The starting design was a nanobody set against a helical face of an Hpt domain-containing protein from a Planctomycetaceae bacterium. The effects on binding described here were predicted from computer-generated structures, and neither structures nor outcomes were measured.

Target sequence: MSHERPSITPSMESSSRIINRQAALTRLGGSEQLFNDMVGFFREDAPQLSEAARQAVTDQDDAETRRTAHSLKGLAANIEASEVVRLAQQLEDLGRTGQLDEAPAVLHALNRAVADVMTACERSE

Starting nanobody sequence: EVQLVESGGGLVQAGGSLRLSCAASGSIKVSGFMRWYRQAPGKQRELVASIYDWDYPIYVDSVKGRFTISRDNAENTLYLQMNSLKPEDTAVYYCWDLYYFGGVESYWGQGTQVTVSS

Residues are numbered sequentially along each chain, without an antibody numbering scheme. The nanobody's Phe33 and Arg35 (CDR1) and Trp96 (CDR3) surrounded the target's Phe41, with Arg35 also forming salt bridges to target Glu44 and Asp45. In CDR2, Ser50 and Tyr52 hydrogen-bonded to that same aspartate, while Trp54, Tyr56 and Ile58 covered target residues around Leu49 and Arg67. Leu98 and Val104 of CDR3 reached the target's Leu28, Leu34 and Met38. Each candidate was made from, and compared with, the best design so far, called the template.

The first candidate changed glycine 103 to phenylalanine in CDR3 and was predicted to bind more tightly. The glycine had made no consistent contact, whereas the new ring lay against the target's Gly29. A target glycine leaves its backbone exposed, which probably offered the ring a surface to cover. Phe103 entered the template.

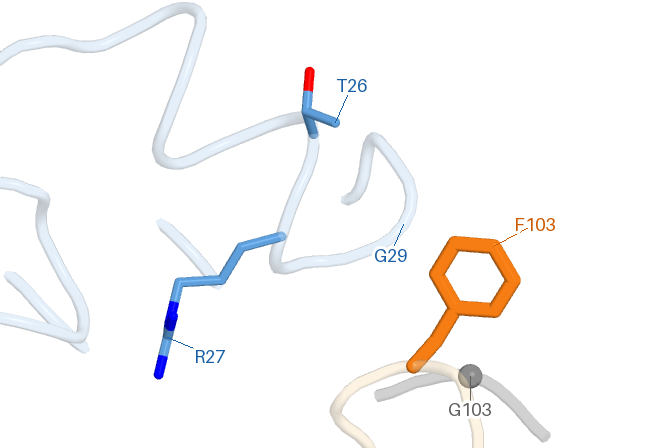
Glycine 103 to phenylalanine near target Thr26, Arg27 and Gly29, with the old residue in gray, the new in orange and the target's in blue. In every panel, a dashed line is a polar contact in that particular model; the discussion ignores those that don't recur across predictions.

Changing tryptophan 54 to tyrosine, isoleucine 58 to asparagine and leucine 98 to asparagine gave a large predicted loss. In the template, Trp54 rested on target Arg66, Arg67 and His70, Ile58 on Asp45, Gln48 and Leu49, and Leu98 on Met38. The candidate could not be placed reliably. Reduced nonpolar surface was a plausible cause, although no single change could be blamed.

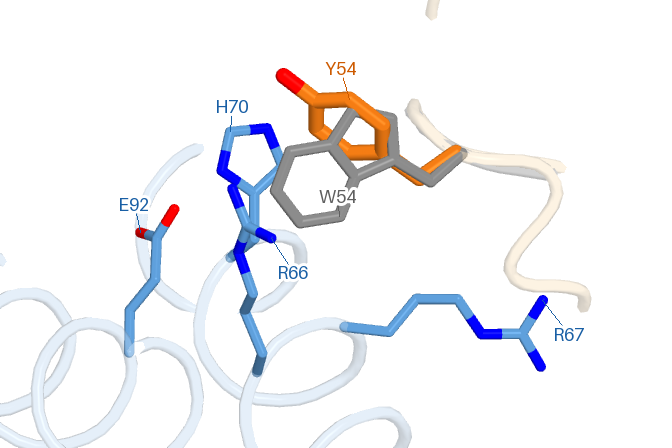
Tryptophan 54 to tyrosine, overlaid on the template's pose, with target Arg66, Arg67, His70 and Glu92.

A CDR2 candidate combined tyrosine 52 to histidine, aspartate 55 to asparagine and tyrosine 56 to histidine, and was predicted to bind much more weakly. Its position on the target was uncertain. Asp55 had only grazed the target's Arg67, but both tyrosines had packed against target Leu49, and Tyr52 had hydrogen-bonded to Asp45. The shorter, more polar histidines may have been unable to reproduce these contacts.

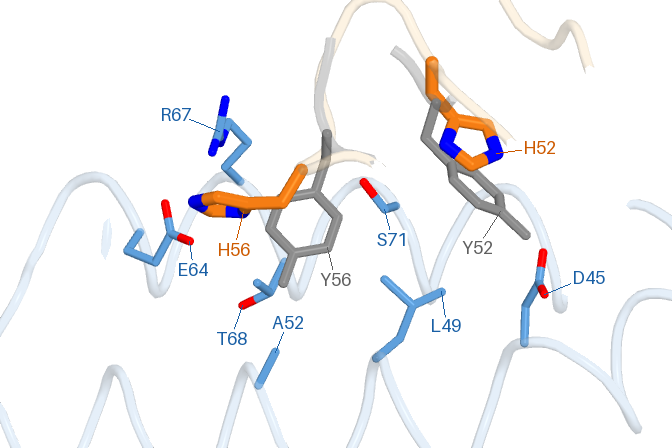
Tyrosines 52 and 56 to histidine, overlaid on the template's pose, with target Asp45, Leu49, Arg67, Thr68 and Ser71.

On its own, tryptophan 54 to serine was predicted to be harmful. Serine kept the backbone hydrogen bond and some packing with target Arg67 and added a hydrogen bond to Ser71, but it lost Arg66 and His70. The new polar contact apparently did not compensate for the broad indole surface.

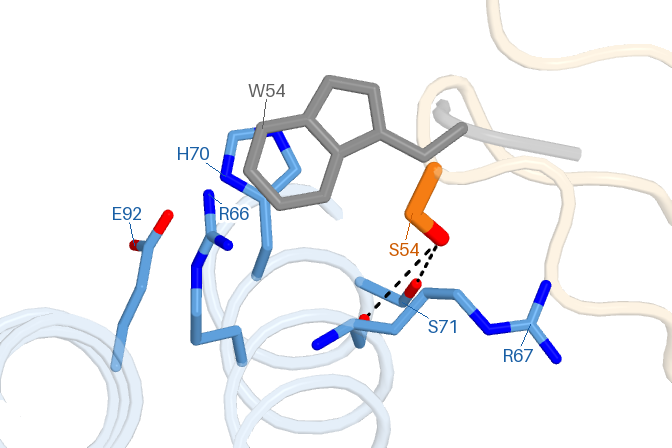
Tryptophan 54 to serine, with target Arg66, Arg67, His70 and Ser71.

Arginine 35 to lysine, in CDR1, was predicted to weaken binding sharply. Lysine still touched the target's Phe41 and still formed salt bridges with Glu44 and Asp45, so the contacts did not explain the result. Arginine's flat guanidinium group may fit between a ring and neighboring carboxylates better than a compact amine does.

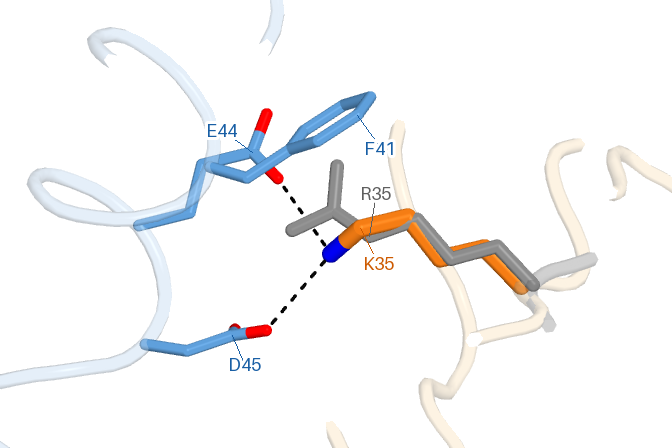
Arginine 35 to lysine, with target Phe41, Glu44 and Asp45.

The change of tryptophan 96 to leucine, at the base of CDR3, brought a large predicted loss. Tryptophan had packed against the target's Phe41, and with leucine no dependable binding arrangement emerged. Since leucine is also hydrophobic, the site probably needed the size or aromatic face of the indole.

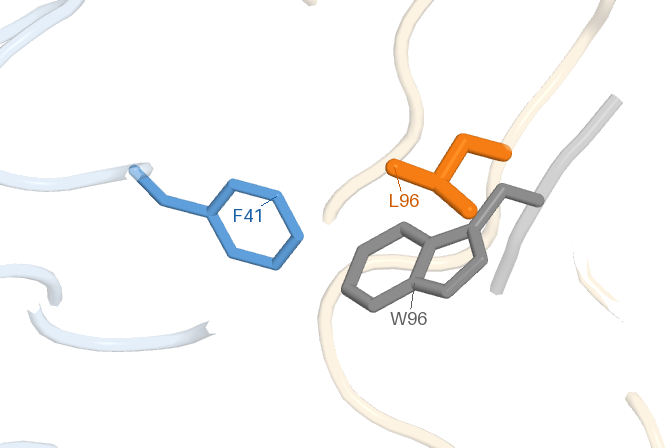
Tryptophan 96 to leucine, with target Phe41.

Glycine 32 to glutamine, tyrosine 56 to valine and isoleucine 58 to leucine together produced a predicted gain. In CDR1, Gln32 reached the target's Asn78 with a hydrogen bond that glycine had lacked. Val56 retained contact with target Arg67 but gave up the tyrosine's packing on Leu49 and Thr68, and Leu58 covered the same residues as isoleucine had. The new hydrogen bond may have contributed, but its effect was not isolated. All three changes were carried forward.

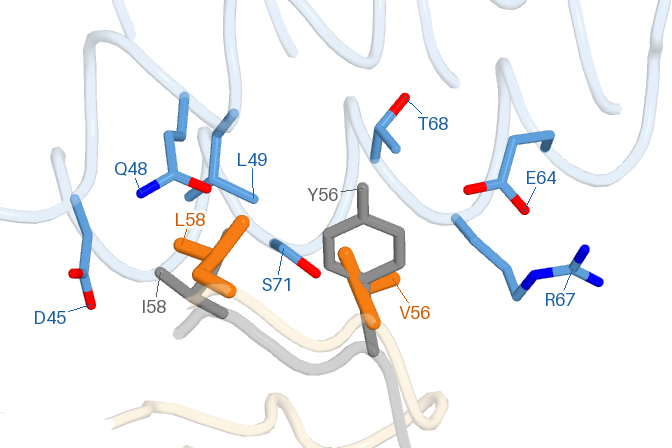
Tyrosine 56 to valine and isoleucine 58 to leucine, with target Asp45, Gln48, Leu49, Arg67 and Thr68.

A candidate with glutamine 32 to leucine, tryptophan 54 to glycine and valine 104 to leucine was predicted to bind more weakly. Leu32 lost the hydrogen bond to target Asn78, and Gly54 hardly reached Arg67. Leu104 kept its contact with target Leu28, added Arg27 and Asn78, and made a backbone hydrogen bond to Arg27, while the nanobody's Asp53 gained one to Ser71. The losses seemingly outweighed these additions, in line with the earlier serine at position 54.

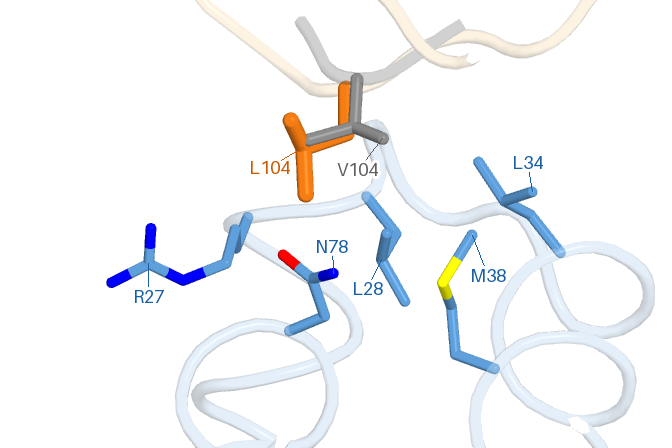
Valine 104 to leucine, with target Arg27, Leu28, Leu34, Met38 and Asn78.

Tyrosine 59 to phenylalanine, in CDR2, was predicted to be very harmful. The backbone hydrogen bond to the target's Gln48 persisted, and the nanobody's Asp53 even gained contact with target His70. Nothing in these contacts accounted for the cost of removing the hydroxyl.

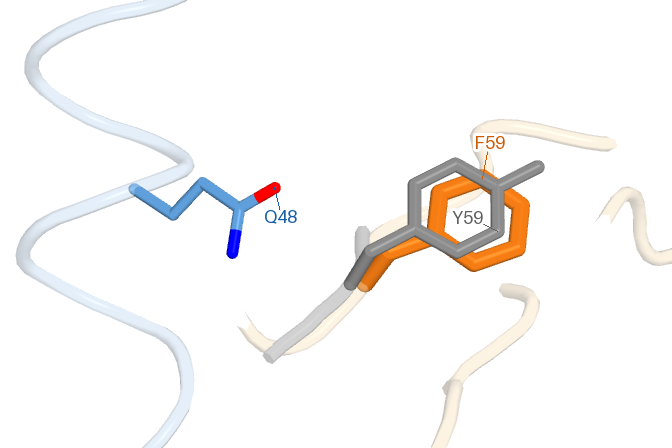
Tyrosine 59 to phenylalanine, with target Gln48.

Serine 106 to isoleucine, in CDR3, was predicted to strengthen binding. Serine had only brushed the target's Leu34, whereas isoleucine packed against Phe41. The nanobody's Leu98 also gained contact with Phe41, and its Val104 with Met38, suggesting that the added hydrocarbon completed a nonpolar cluster. Ile106 joined the template.

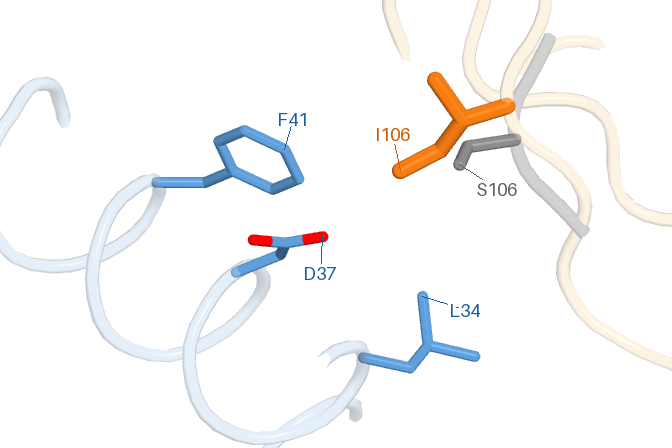
Serine 106 to isoleucine, with target Leu34, Asp37 and Phe41.

A large predicted loss followed the change of serine 50 to tryptophan. The small CDR2 serine had hydrogen-bonded to the target's Asp45, and its replacement left the complex without a well-defined structure. The bulky ring removed that hydroxyl and probably crowded the polar contacts nearby.

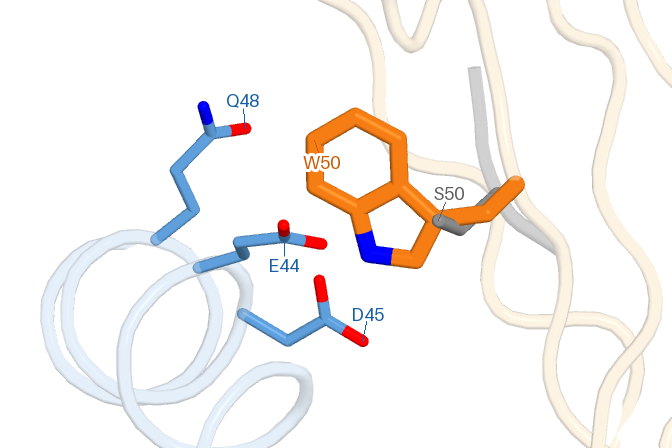
Serine 50 to tryptophan, with target Glu44, Asp45 and Gln48.

With leucine 58 changed to serine, binding was predicted to be much weaker. Serine hydrogen-bonded to target Gln48 but gave up leucine's packing across Asp45, Gln48 and Leu49. Contacts that the template had by then acquired also disappeared, namely Gln32's hydrogen bond to the backbone of target Gly74 and Val56's packing on Thr68. Nonpolar bulk here may have helped seat the wider interface.

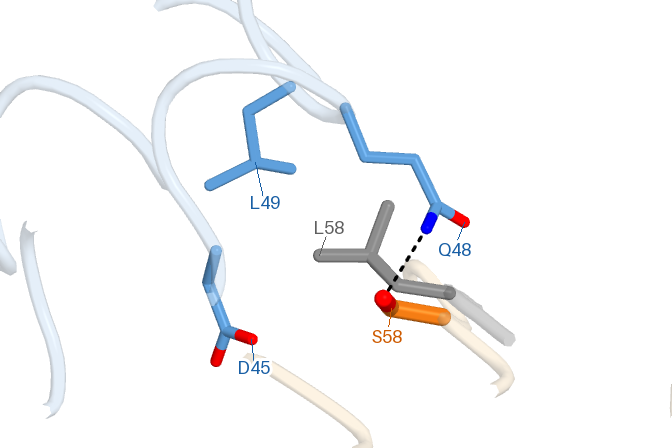
Leucine 58 to serine, with target Asp45, Gln48 and Leu49.

Phenylalanine 33 to valine, arginine 35 to isoleucine and serine 50 to proline were jointly predicted to weaken binding greatly. No reliable complex was obtained. The changes removed a ring lying on target Phe41 and Leu75, the salt bridges to Glu44 and Asp45, and a hydrogen bond to Asp45. Any of these could have mattered, as could proline's constraint on the backbone.

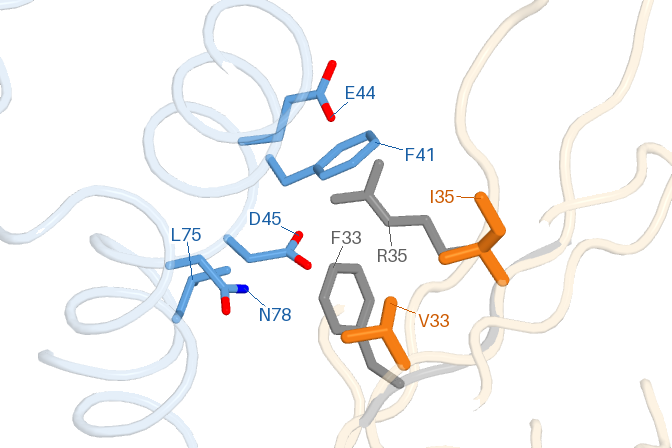
Phenylalanine 33 to valine and arginine 35 to isoleucine, overlaid on the template's pose, with target Phe41, Glu44, Asp45 and Leu75.

Combining arginine 35 to leucine, serine 50 to methionine and tyrosine 52 to aspartate was predicted to be severely harmful. All three original side chains had been polar partners of the target's Asp45, and the candidate's placement was unresolved. It likely left that carboxylate facing nonpolar groups and a repelling negative charge.

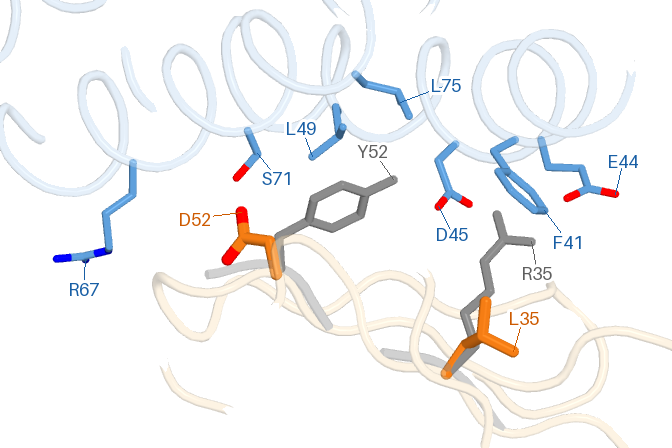
Tyrosine 52 to aspartate and arginine 35 to leucine, overlaid on the template's pose, with target Phe41, Glu44, Asp45 and Leu49.

Leucine 58 to aspartate led to a large predicted loss. Leucine had covered target Asp45, Gln48 and Leu49, whereas the aspartate candidate found no convincing fit. As with serine, nonpolar surface was removed, and the charge may also have been repelled by Asp45.

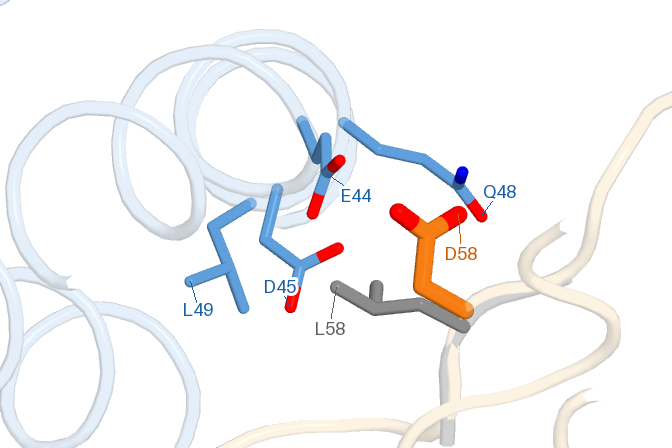
Leucine 58 to aspartate, overlaid on the template's pose, with target Glu44, Asp45, Gln48 and Leu49.

The best design overall carried Gln32, Val56, Leu58, Phe103 and Ile106, and was predicted to bind far more tightly than the start. Its interface was modelled with confidence, although Phe103 no longer showed a steady target contact.

Final nanobody sequence: EVQLVESGGGLVQAGGSLRLSCAASGSIKVSQFMRWYRQAPGKQRELVASIYDWDVPLYVDSVKGRFTISRDNAENTLYLQMNSLKPEDTAVYYCWDLYYFGFVEIYWGQGTQVTVSS

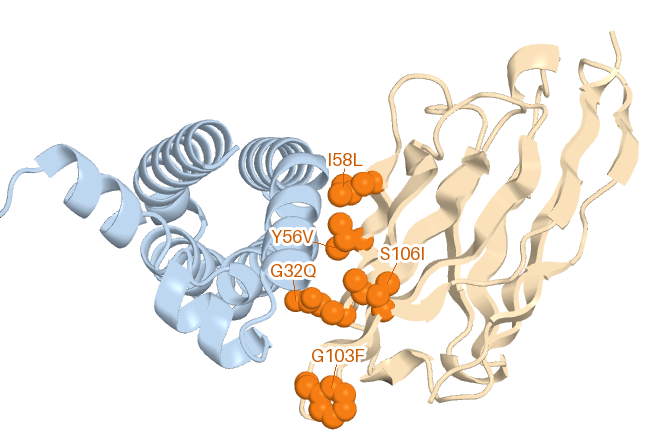
The final complex, with the target pale blue, the nanobody pale orange and side chains differing from the start as orange spheres.

The predictions favored a binder that enclosed the target's Phe41 and supplied polar partners to Glu44 and Asp45. Around Phe41, this meant tryptophan at nanobody position 96 and isoleucine at 106, alongside Phe33 and Leu98, which were changed only in combinations. At the acidic pair, it meant arginine specifically at 35, a small hydrogen-bonding serine at 50, and the retained Tyr52. Beyond this center, the predictions favored leucine or isoleucine at 58 over target Leu49, tryptophan at 54 across target Arg66, Arg67 and His70, and tyrosine at 59. Phenylalanine at 103 was favored over glycine, while Gln32 and Val56 were supported only as part of a group. The predictions argued against shrinking the large aromatic side chains at 54 and 96, adding bulk at 50, placing negative charge near Asp45, and trading nonpolar packing for a lone hydrogen bond.